# Refining a Helical Minibinder Against the Peptidoglycan Hydrolase MepS

The target is MepS, a murein DD-endopeptidase and LD-carboxypeptidase from Eubacteriales; the chain used here may be one domain of it. Enzymes of this kind cut the peptide part of the bacterial cell wall.

Target sequence: MWGAEGPNSFDCSGFTQYVFKKSVGVSIPRVSRDQSKFGQSVSRSNLQKGDLIFFDTDGSNNGYVSHVGIYMGGNQFIHASSSGKKVIISNMSSYYNSAFVNARRVL

The binder is a 64-residue helical minibinder.

Starting binder sequence: DIFNELERKLKDIVSIKSKKTFITIAKMFLVISKIKLKQEPDKKRSKKLLKKIKKALKKRLKSF

Structure prediction before any mutation:
């Protein structure tokens, strides 16, 4: 749920939805699993700035999308943390490489 | 710290050679920067950096 004037807290897919709408006027789905099916498929090696990047962070290890961020280049992505309290920049660490499910290009 | 990270990303973004790509990524970065800097307790430093970001993106846009 959004804060009083705008997003003071986000879940991961709410953050991406907000950024795409406010920046470039594009509506993407609300839920991360639906976002993972929207737009054009992008391989891990072809990631570019602005691509949506999707992860399985709940330990299921079966490709179930549970998290999303925006790729920023340089092996970095920006996302709302698992708690949904802060927007952070993270590196594609061994953890996130292992959790990677797929990527989508909307722009 | 987050201020330094945003400044590094700004330098990376202003180096984008394609005007179309630059405009798209700059718009996204500005929205993201506003969100992130709103979360930071150092409001003076945040306000200063946001002004710097806006100015640099505008300057780059004019250079095309």
């Amino acid at each position: 749920m959004w804060g009083a004037e705008g997003p003071n807290s986000f879940d991961c897919s709410g953050f991406t939805q907000y950024v795409f709408k406010k920046s470039v006027g594009v509506s993407i789905p609300r839920v991360s699993r639906d976002q993972s099916k929207f737009g054009q498929s992008v391989s891990r090696s072809n990631l570019q700035k602005g691509d949506l990047i999707f992860f399985d962070t709940d330990g299921s290890n079966n490709g179930y999308v549970s998290h999303v961020g925006i790729y920023m280049g340089g092996n970095q992505f920006i996302h709302a943390s698992s708690s949904g309290k802060k927007v952070i920049i993270s590196n594609m660490s061994s953890y996130y490489n292992s959790a990677f499910v797929n990527a989508r290009r909307v722009l | 710290d987050i201020f330094n990270e945003l400044e590094r990303k700004l330098k990376d973004i202003v180096s984008i050679k394609s005007k179309k790509t630059f405009i798209t990524i700059a718009k996204m970065f500005l929205v993201i920067s506003k969100i992130k800097l709103k979360q930071e307790p150092d409001k003076k430093r945040s306000k200063k950096l946001l002004k710097k970001i806006k100015k640099a993106l505008k300057k780059r846009l004019k250079s095309f």

The site on the target is mostly greasy, with a charged rim. One side is a helix carrying Phe15, Tyr18, Val19, Phe20, Lys22, Ser23 and Val24. Beside it run strands that contribute Gly50, Ile70, Met72, Gly73, Gln76, Ile78, Lys86, Val87 and Ile89, with Lys49 and Leu107 in loops.

Two binder helices cover this surface. In the starting model, helix 2 did most of the work: the binder's Met28 sat among Val19, Phe20, Ser23, Gly50, Ile70 and Leu107 of the target, while Val31, Ile32 and Ile35 continued along the target's helix. Helix 1 supplied more polar contacts, including a salt bridge from Asp12 to the target's Lys49 and hydrogen bonds from Lys9 to the backbone of Met72 and Gly73.

None of these proteins was made or assayed; the structures and the binding effects are all computed. Each design below was compared with the best one so far, called the baseline.

## E5Q

The modeled complex suggested that E5Q, versus the baseline, tightened binding to the target. Glu5, on helix 1, had only grazed the target's Ile89; Gln5 rested against it properly. Elsewhere, Lys27 lost its contact with Val24 and Ile35 lost one with Val87, so the gain was not uniform. A neutral side chain probably sits more easily against isoleucine than a charged one. E5Q was carried forward as the new baseline.

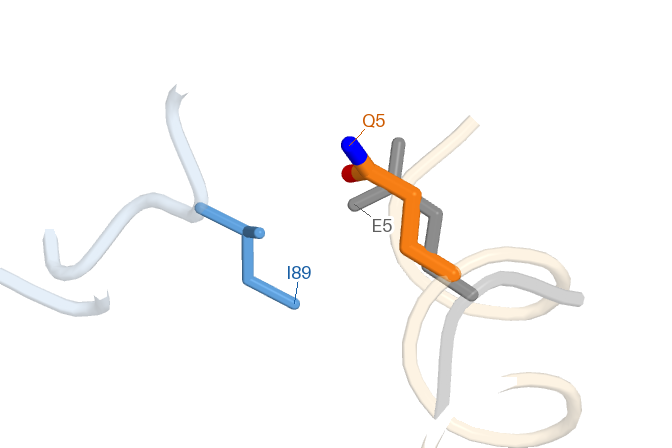
Close-up of E5Q, with the old side chain in gray, the new one in orange and the target's Ile89 in blue. In every panel, a dashed line is a polar contact in that particular model; the text goes by what most predictions agree on, which may be fewer bonds.

## K27E

K27E was likely a setback, and a large one. Lys27 is on helix 2, where its side chain lay against the target's Ser23. The model could not place Glu27 reliably, so no contact can be credited to it. The substitution reversed the charge and left the Ser23 contact without a clear replacement, which may account for part of the drop. The baseline stayed as it was.

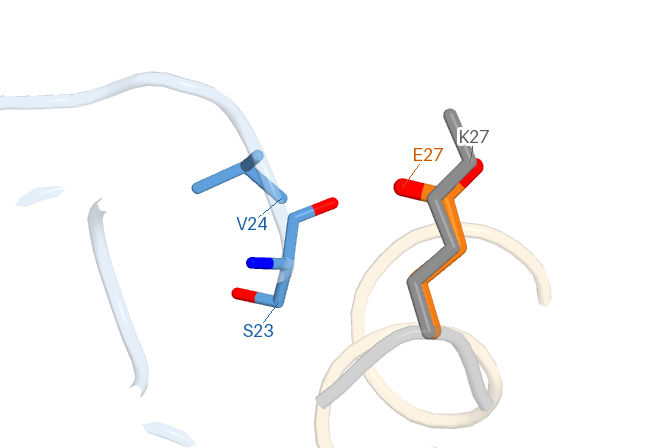
Close-up of K27E beside the target's Ser23 and Val24.

## Q5Y

Versus the baseline, Q5Y was predicted to bind worse. Tyr5 kept the contact with the target's Ile89 and added one with Gln76. Around it, though, Ile2 came away from Ile89, Lys9 lost its hydrogen bond to Gln76, and the salt bridge between Asp12 and Lys49 disappeared. Small contacts gained by Lys27, Ile32 and Ile35 did not make up for this. The likely reason is bulk: the larger aromatic ring seems to have gained its own contacts at its neighbors' expense. Gln5 was kept.

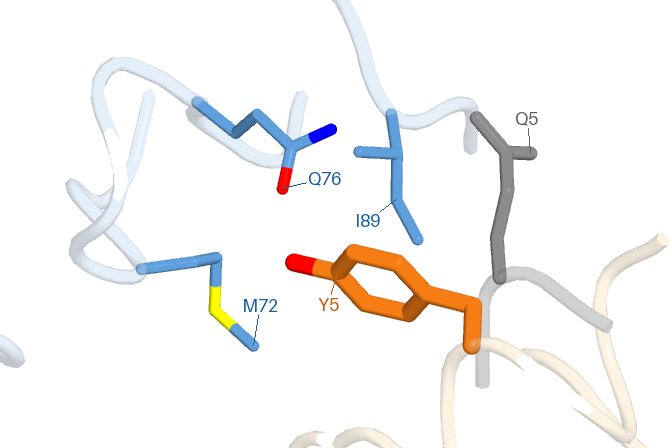
Close-up of Q5Y with the target's Met72, Gln76 and Ile89.

## I16V

The interaction made by the I16V variant was predicted to lose strength against the baseline. Residue 16 lies in the loop between the binder's helices, and both isoleucine and valine made only marginal contact with the target's Lys49. Lys27 even regained its contact with Val24. The contacts therefore don't explain the result. Ile16 was retained.

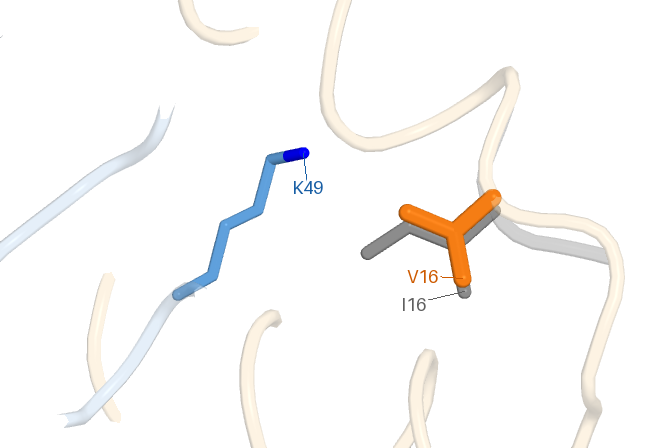
Close-up of I16V near the target's Lys49.

## I25V

The predicted interface of I25V was likely much worse than that of the baseline. Ile25, on helix 2, packed against the target's Lys49, and Val25 did the same, with no other contact listed as changed. Valine is the smaller side chain and may fill the space less well, but the contacts alone don't account for so large a drop. The baseline was unchanged.

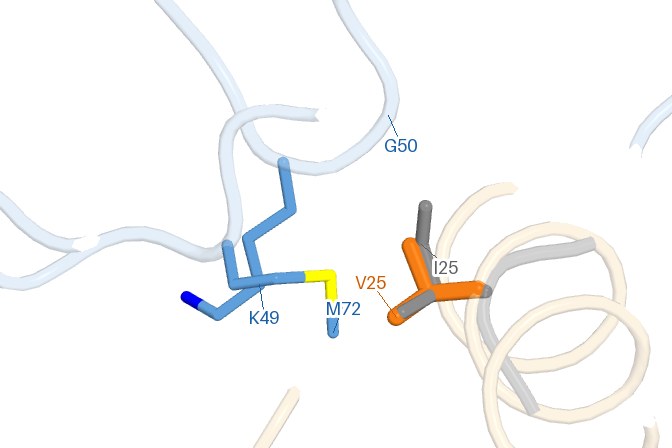
Close-up of I25V with the target's Lys49, Gly50 and Met72.

## V31I

In the computed comparison of V31I with the baseline, the outcome was strongly negative for binding. Val31 faces the target's helix from helix 2, touching Tyr18, Val19, Lys22 and Ser23. Ile31 touched the same four residues, so the longer side chain reached nothing new. The one recorded loss was at the binder's Gln39, which no longer packed against Val87. Extra bulk in an already occupied spot may have been poorly tolerated. Val31 stayed.

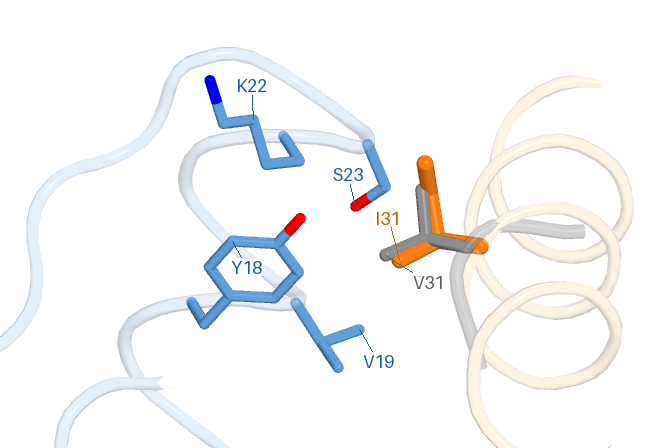
Close-up of V31I against the target's Tyr18, Val19, Lys22 and Ser23.

## I25M

The modeled complex suggested that I25M, versus the baseline, loosened binding to the target considerably. Met25 still packed on the target's Lys49 and also reached Gly50. Three contacts vanished elsewhere: Ile2 with Ile89, the Asp12 salt bridge with Lys49, and Ile32 with Phe15. Methionine is longer and more flexible than isoleucine, and its extra reach probably came at the cost of the surrounding arrangement. Ile25 remained in the baseline.

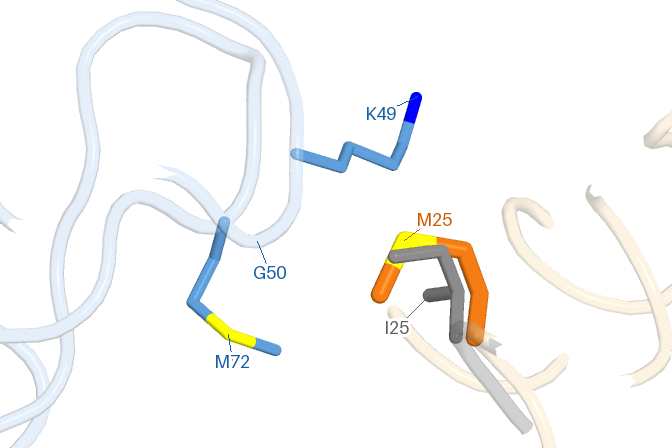
Close-up of I25M with the target's Lys49, Gly50 and Met72.

## D12Q

D12Q was likely a severe setback. Asp12, on helix 1, formed a salt bridge with the target's Lys49. Gln12 has no charge to offer, and only brushed Lys49 and Met72. Ile32 also lost its contact with Phe15, while Lys27 regained Val24. Loss of the charge pairing is the most natural explanation. The baseline kept Asp12.

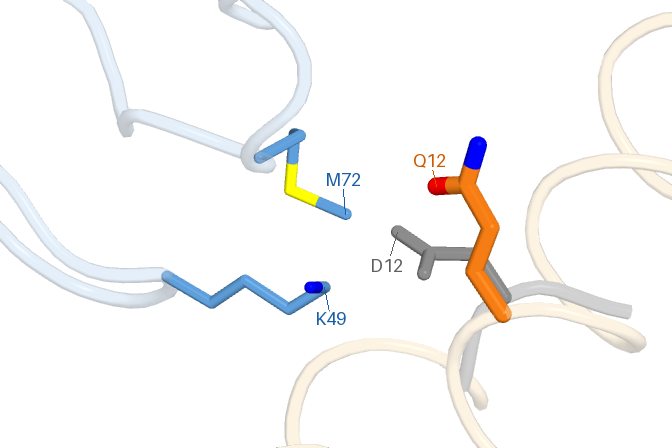
Close-up of D12Q with the target's Lys49 and Met72.

## K27A

Versus the baseline, K27A was predicted to bind worse. This substitution trimmed Lys27 to a small, uncharged side chain. Ala27 still touched the target's Ser23, and Ile35 gained a contact with Val87, but Ile32 lost Phe15. Retaining the Ser23 contact was evidently not enough in the model; the lysine's length or charge may contribute something the contacts don't show. Lys27 was kept.

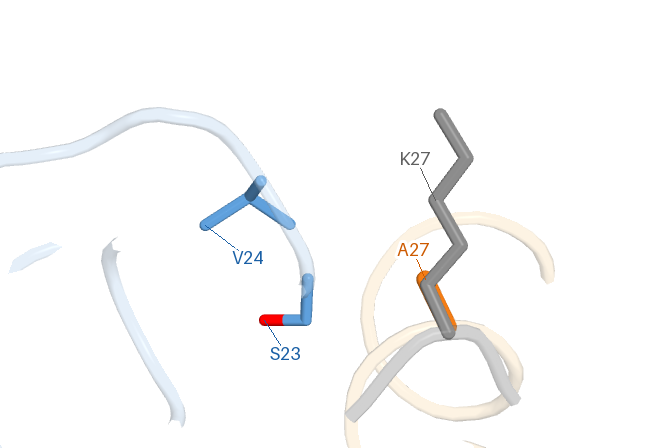
Close-up of K27A beside the target's Ser23 and Val24.

## M28E

The interaction made by the M28E variant was predicted to lose a great deal of strength against the baseline. Met28 was the central contact of helix 2, touching Val19, Phe20, Ser23, Gly50, Ile70 and Leu107 of the target. Glu28 held on to Val19 alone. On helix 1, Gln5 lost Ile89, Lys9 lost its hydrogen bond to the backbone of Met72, and Asp12 lost its salt bridge. New contacts from Ile13, Phe29 and Ile35 did not compensate. A charged side chain is most likely a poor match for this largely nonpolar pocket. Met28 stayed.

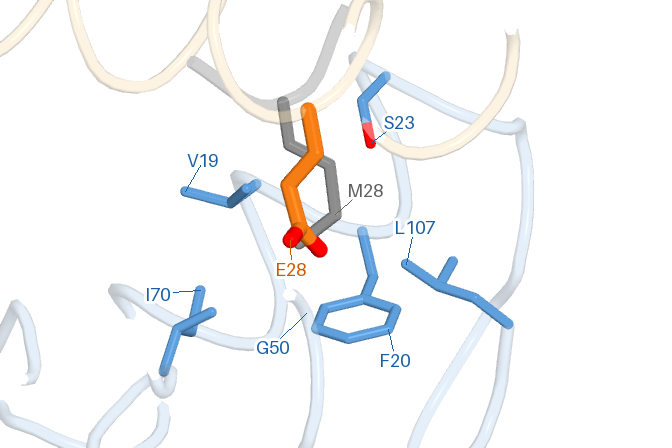
Close-up of M28E with the target's Val19, Phe20, Ser23, Gly50, Ile70 and Leu107.

## K27M

The predicted interface of K27M was likely far worse than that of the baseline. Methionine is also a long side chain but carries no charge. As with Glu27, the model could not settle its position, and the contact between residue 27 and the target's Ser23 was no longer supported. Length alone, then, did not substitute for lysine here. The baseline was not altered.

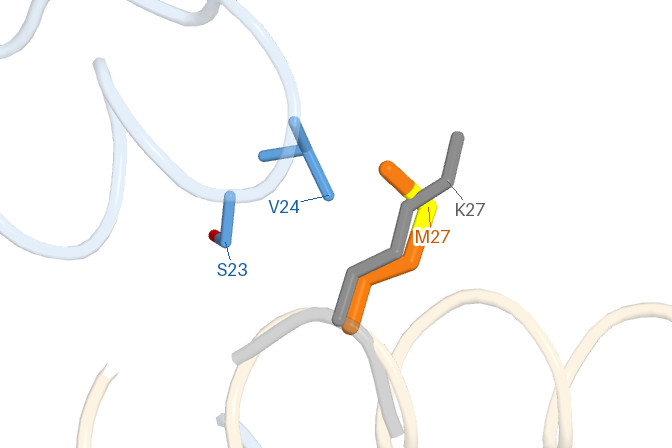
Close-up of K27M beside the target's Ser23 and Val24.

## M28I

In the computed comparison of M28I with the baseline, the outcome was strongly negative for binding. Ile28 is nonpolar, like methionine, but touched only Phe20 and Ser23 of the target, giving up Val19, Gly50, Ile70 and Leu107. Ile2 also lost Ile89 and Ile32 lost Phe15, against one regained contact between Lys27 and Val24. The shorter, branched side chain probably could not reach across the pocket. Met28 was retained.

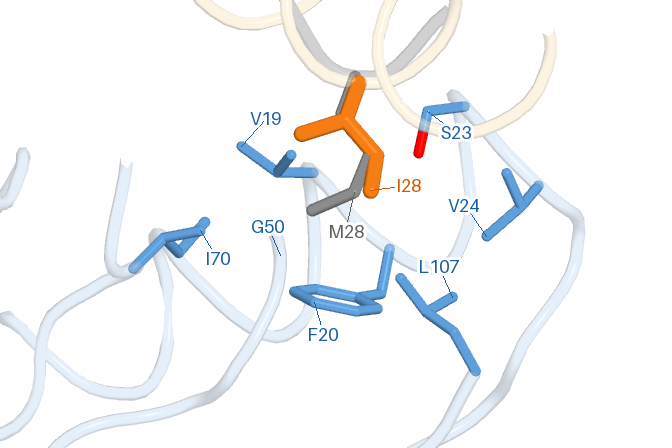
Close-up of M28I with the target's Val19, Phe20, Ser23, Val24, Gly50, Ile70 and Leu107.

## K36H

The modeled complex suggested that K36H, versus the baseline, loosened binding to the target. Lys36, on helix 2, packed on the target's Val87 and hydrogen-bonded to its backbone. His36 kept both interactions and added a contact with Ile88. Ile35 gained Val87 as well, while Ile32 lost Phe15. On contacts alone this looks roughly even, so the decline isn't well explained. Lys36 remained in the baseline.

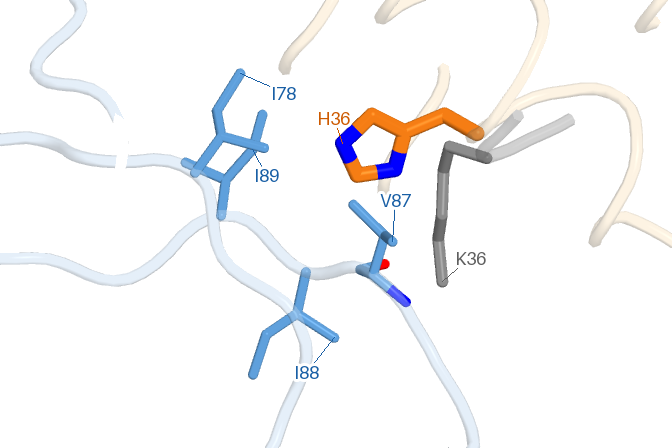
Close-up of K36H with the target's Ile78, Val87, Ile88 and Ile89.

## M28Y

M28Y was likely another large setback. Tyr28 filled much of the pocket, touching Val19, Phe20, Ser23, Gly50 and Leu107 of the target and adding Val24, but it lost Ile70. On helix 1, both Ile2 and Gln5 came away from Ile89, and Gln39 lost Lys86. The rigid, bulky ring probably fits less well than flexible methionine, disturbing contacts on either side. The baseline kept Met28.

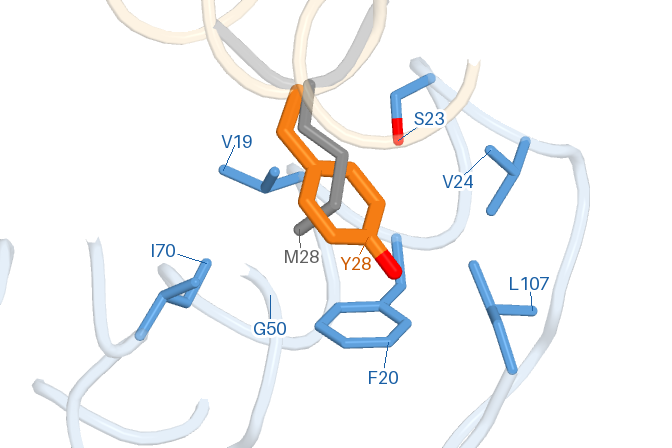
Close-up of M28Y with the target's Val19, Phe20, Ser23, Val24, Gly50, Ile70 and Leu107.

## K36I

Versus the baseline, K36I was predicted to bind better. Ile36 gave up the lysine's hydrogen bond to the backbone of the target's Val87 but still packed on that residue. Several contacts appeared around it: Gln5 hydrogen-bonded to the backbone of Ile89, Lys27 touched Val24, and Ile35 touched Val87. A nonpolar side chain probably suits the valine better than a charged one, enough to outweigh the lost hydrogen bond. K36I joined E5Q in the new baseline.

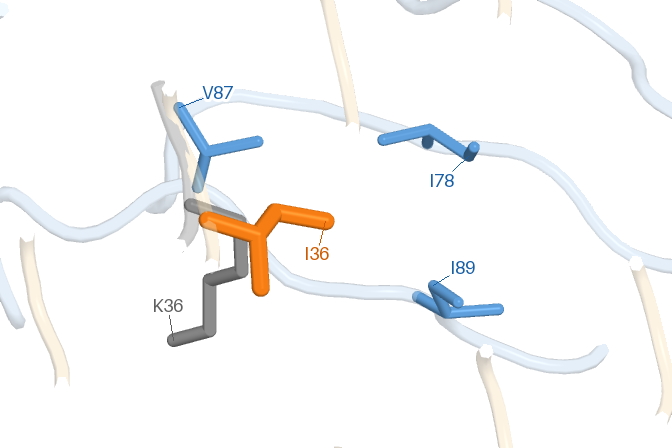
Close-up of K36I with the target's Ile78, Val87 and Ile89.

## I13V

The interaction made by the I13V variant was predicted to keep the strength of the baseline. Residue 13, on helix 1, made only marginal contact with the target's Met72, whether isoleucine or valine. Removing a little bulk from a side chain that contributes so little would be expected to matter little. The substitution was not carried forward.

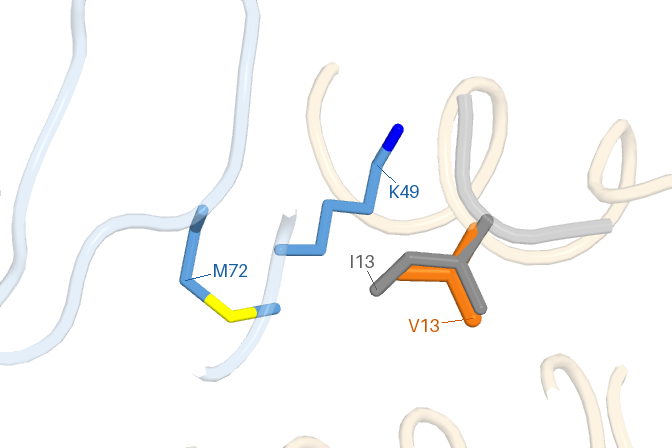
Close-up of I13V with the target's Lys49 and Met72.

## L6S

The predicted interface of L6S was likely about equal to that of the baseline. Leu6, on helix 1, barely met the target's Ile89, and the smaller, polar Ser6 did no more. Lys27 lost its contact with Val24, with no clear effect overall. Such a slight contact probably leaves little to lose. Leu6 was kept.

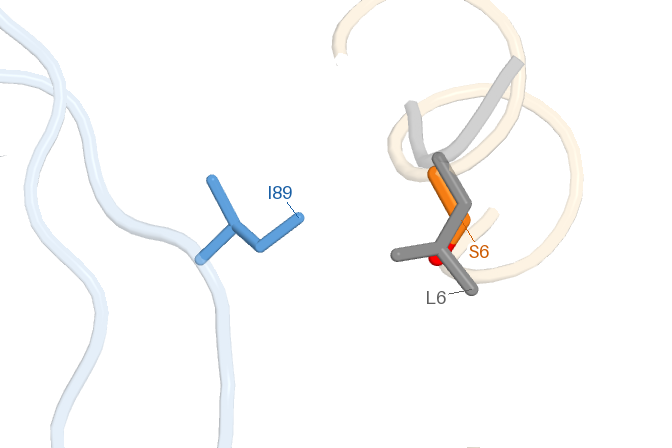
Close-up of L6S near the target's Ile89.

## K9R

In the computed comparison of K9R with the baseline, the outcome was flat for binding. Arg9 reproduced everything Lys9 did: hydrogen bonds to the backbone of the target's Met72 and Gly73, another to Gln76, and packing on Met72. Leu6, Asp12 and Ile13 gained small contacts without visible benefit. The two side chains share a positive charge and a long reach, which probably makes them interchangeable here. Lys9 stayed.

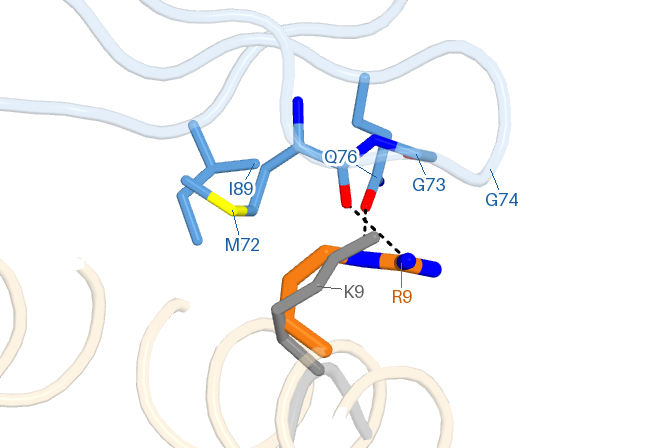
Close-up of K9R with the target's Met72, Gly73, Gly74, Gln76 and Ile89.

## The final design

The best design overall was the starting binder with E5Q/K36I, and it was predicted to bind far better than the start.

Final binder sequence: DIFNQLERKLKDIVSIKSKKTFITIAKMFLVISKIILKQEPDKKRSKKLLKKIKKALKKRLKSF

In its model, Gln5 both packed on the target's Ile89 and hydrogen-bonded to its backbone, Ile36 lay against Val87, and the Met28 pocket and the Asp12–Lys49 salt bridge were intact.

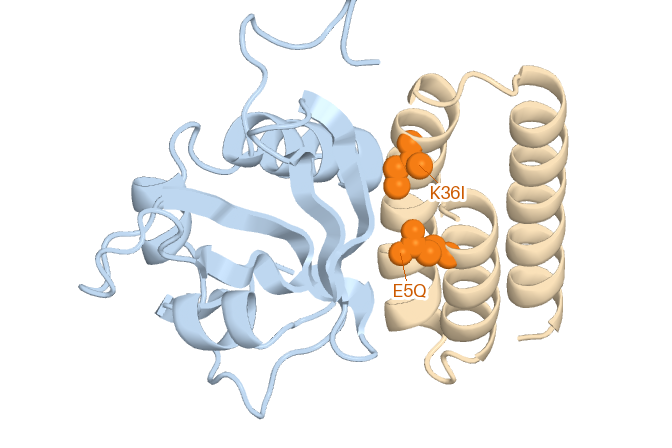
The whole final complex, with the target in pale blue, the binder in pale orange and the side chains that differ from the start as orange spheres.

## What this target wants from a binder

The predictions favor a long, flexible, nonpolar side chain at position 28, in the pocket lined by the target's Val19, Phe20, Gly50, Ile70 and Leu107. Methionine outperformed a charged, a shorter branched and an aromatic replacement.

Nearby positions on helix 2 looked just as exacting. Isoleucine was preferred over valine and methionine at 25, and valine over isoleucine at 31, so even small changes in size are risky. Lysine was favored at 27 over glutamate, alanine and methionine, although the contacts never made the reason plain.

At the edges, polarity needs matching to the spot. Position 12 favors a negative charge facing the target's Lys49. Position 5 favors glutamine over both glutamate and tyrosine beside Ile89. At 36, isoleucine against Val87 was preferred to lysine, and histidine did not improve on lysine, so keeping a hydrogen bond there is no guarantee of a gain.

Position 9 accepts either lysine or arginine, and positions 6 and 13 tolerated the single changes tried, which makes them reasonable places to adjust other properties. Loop position 16 favored isoleucine over valine despite its slight contact. Ile2, Ile32, Ile35 and Gln39 also touch the target in the final model, but they were never varied, so their importance remains an inference.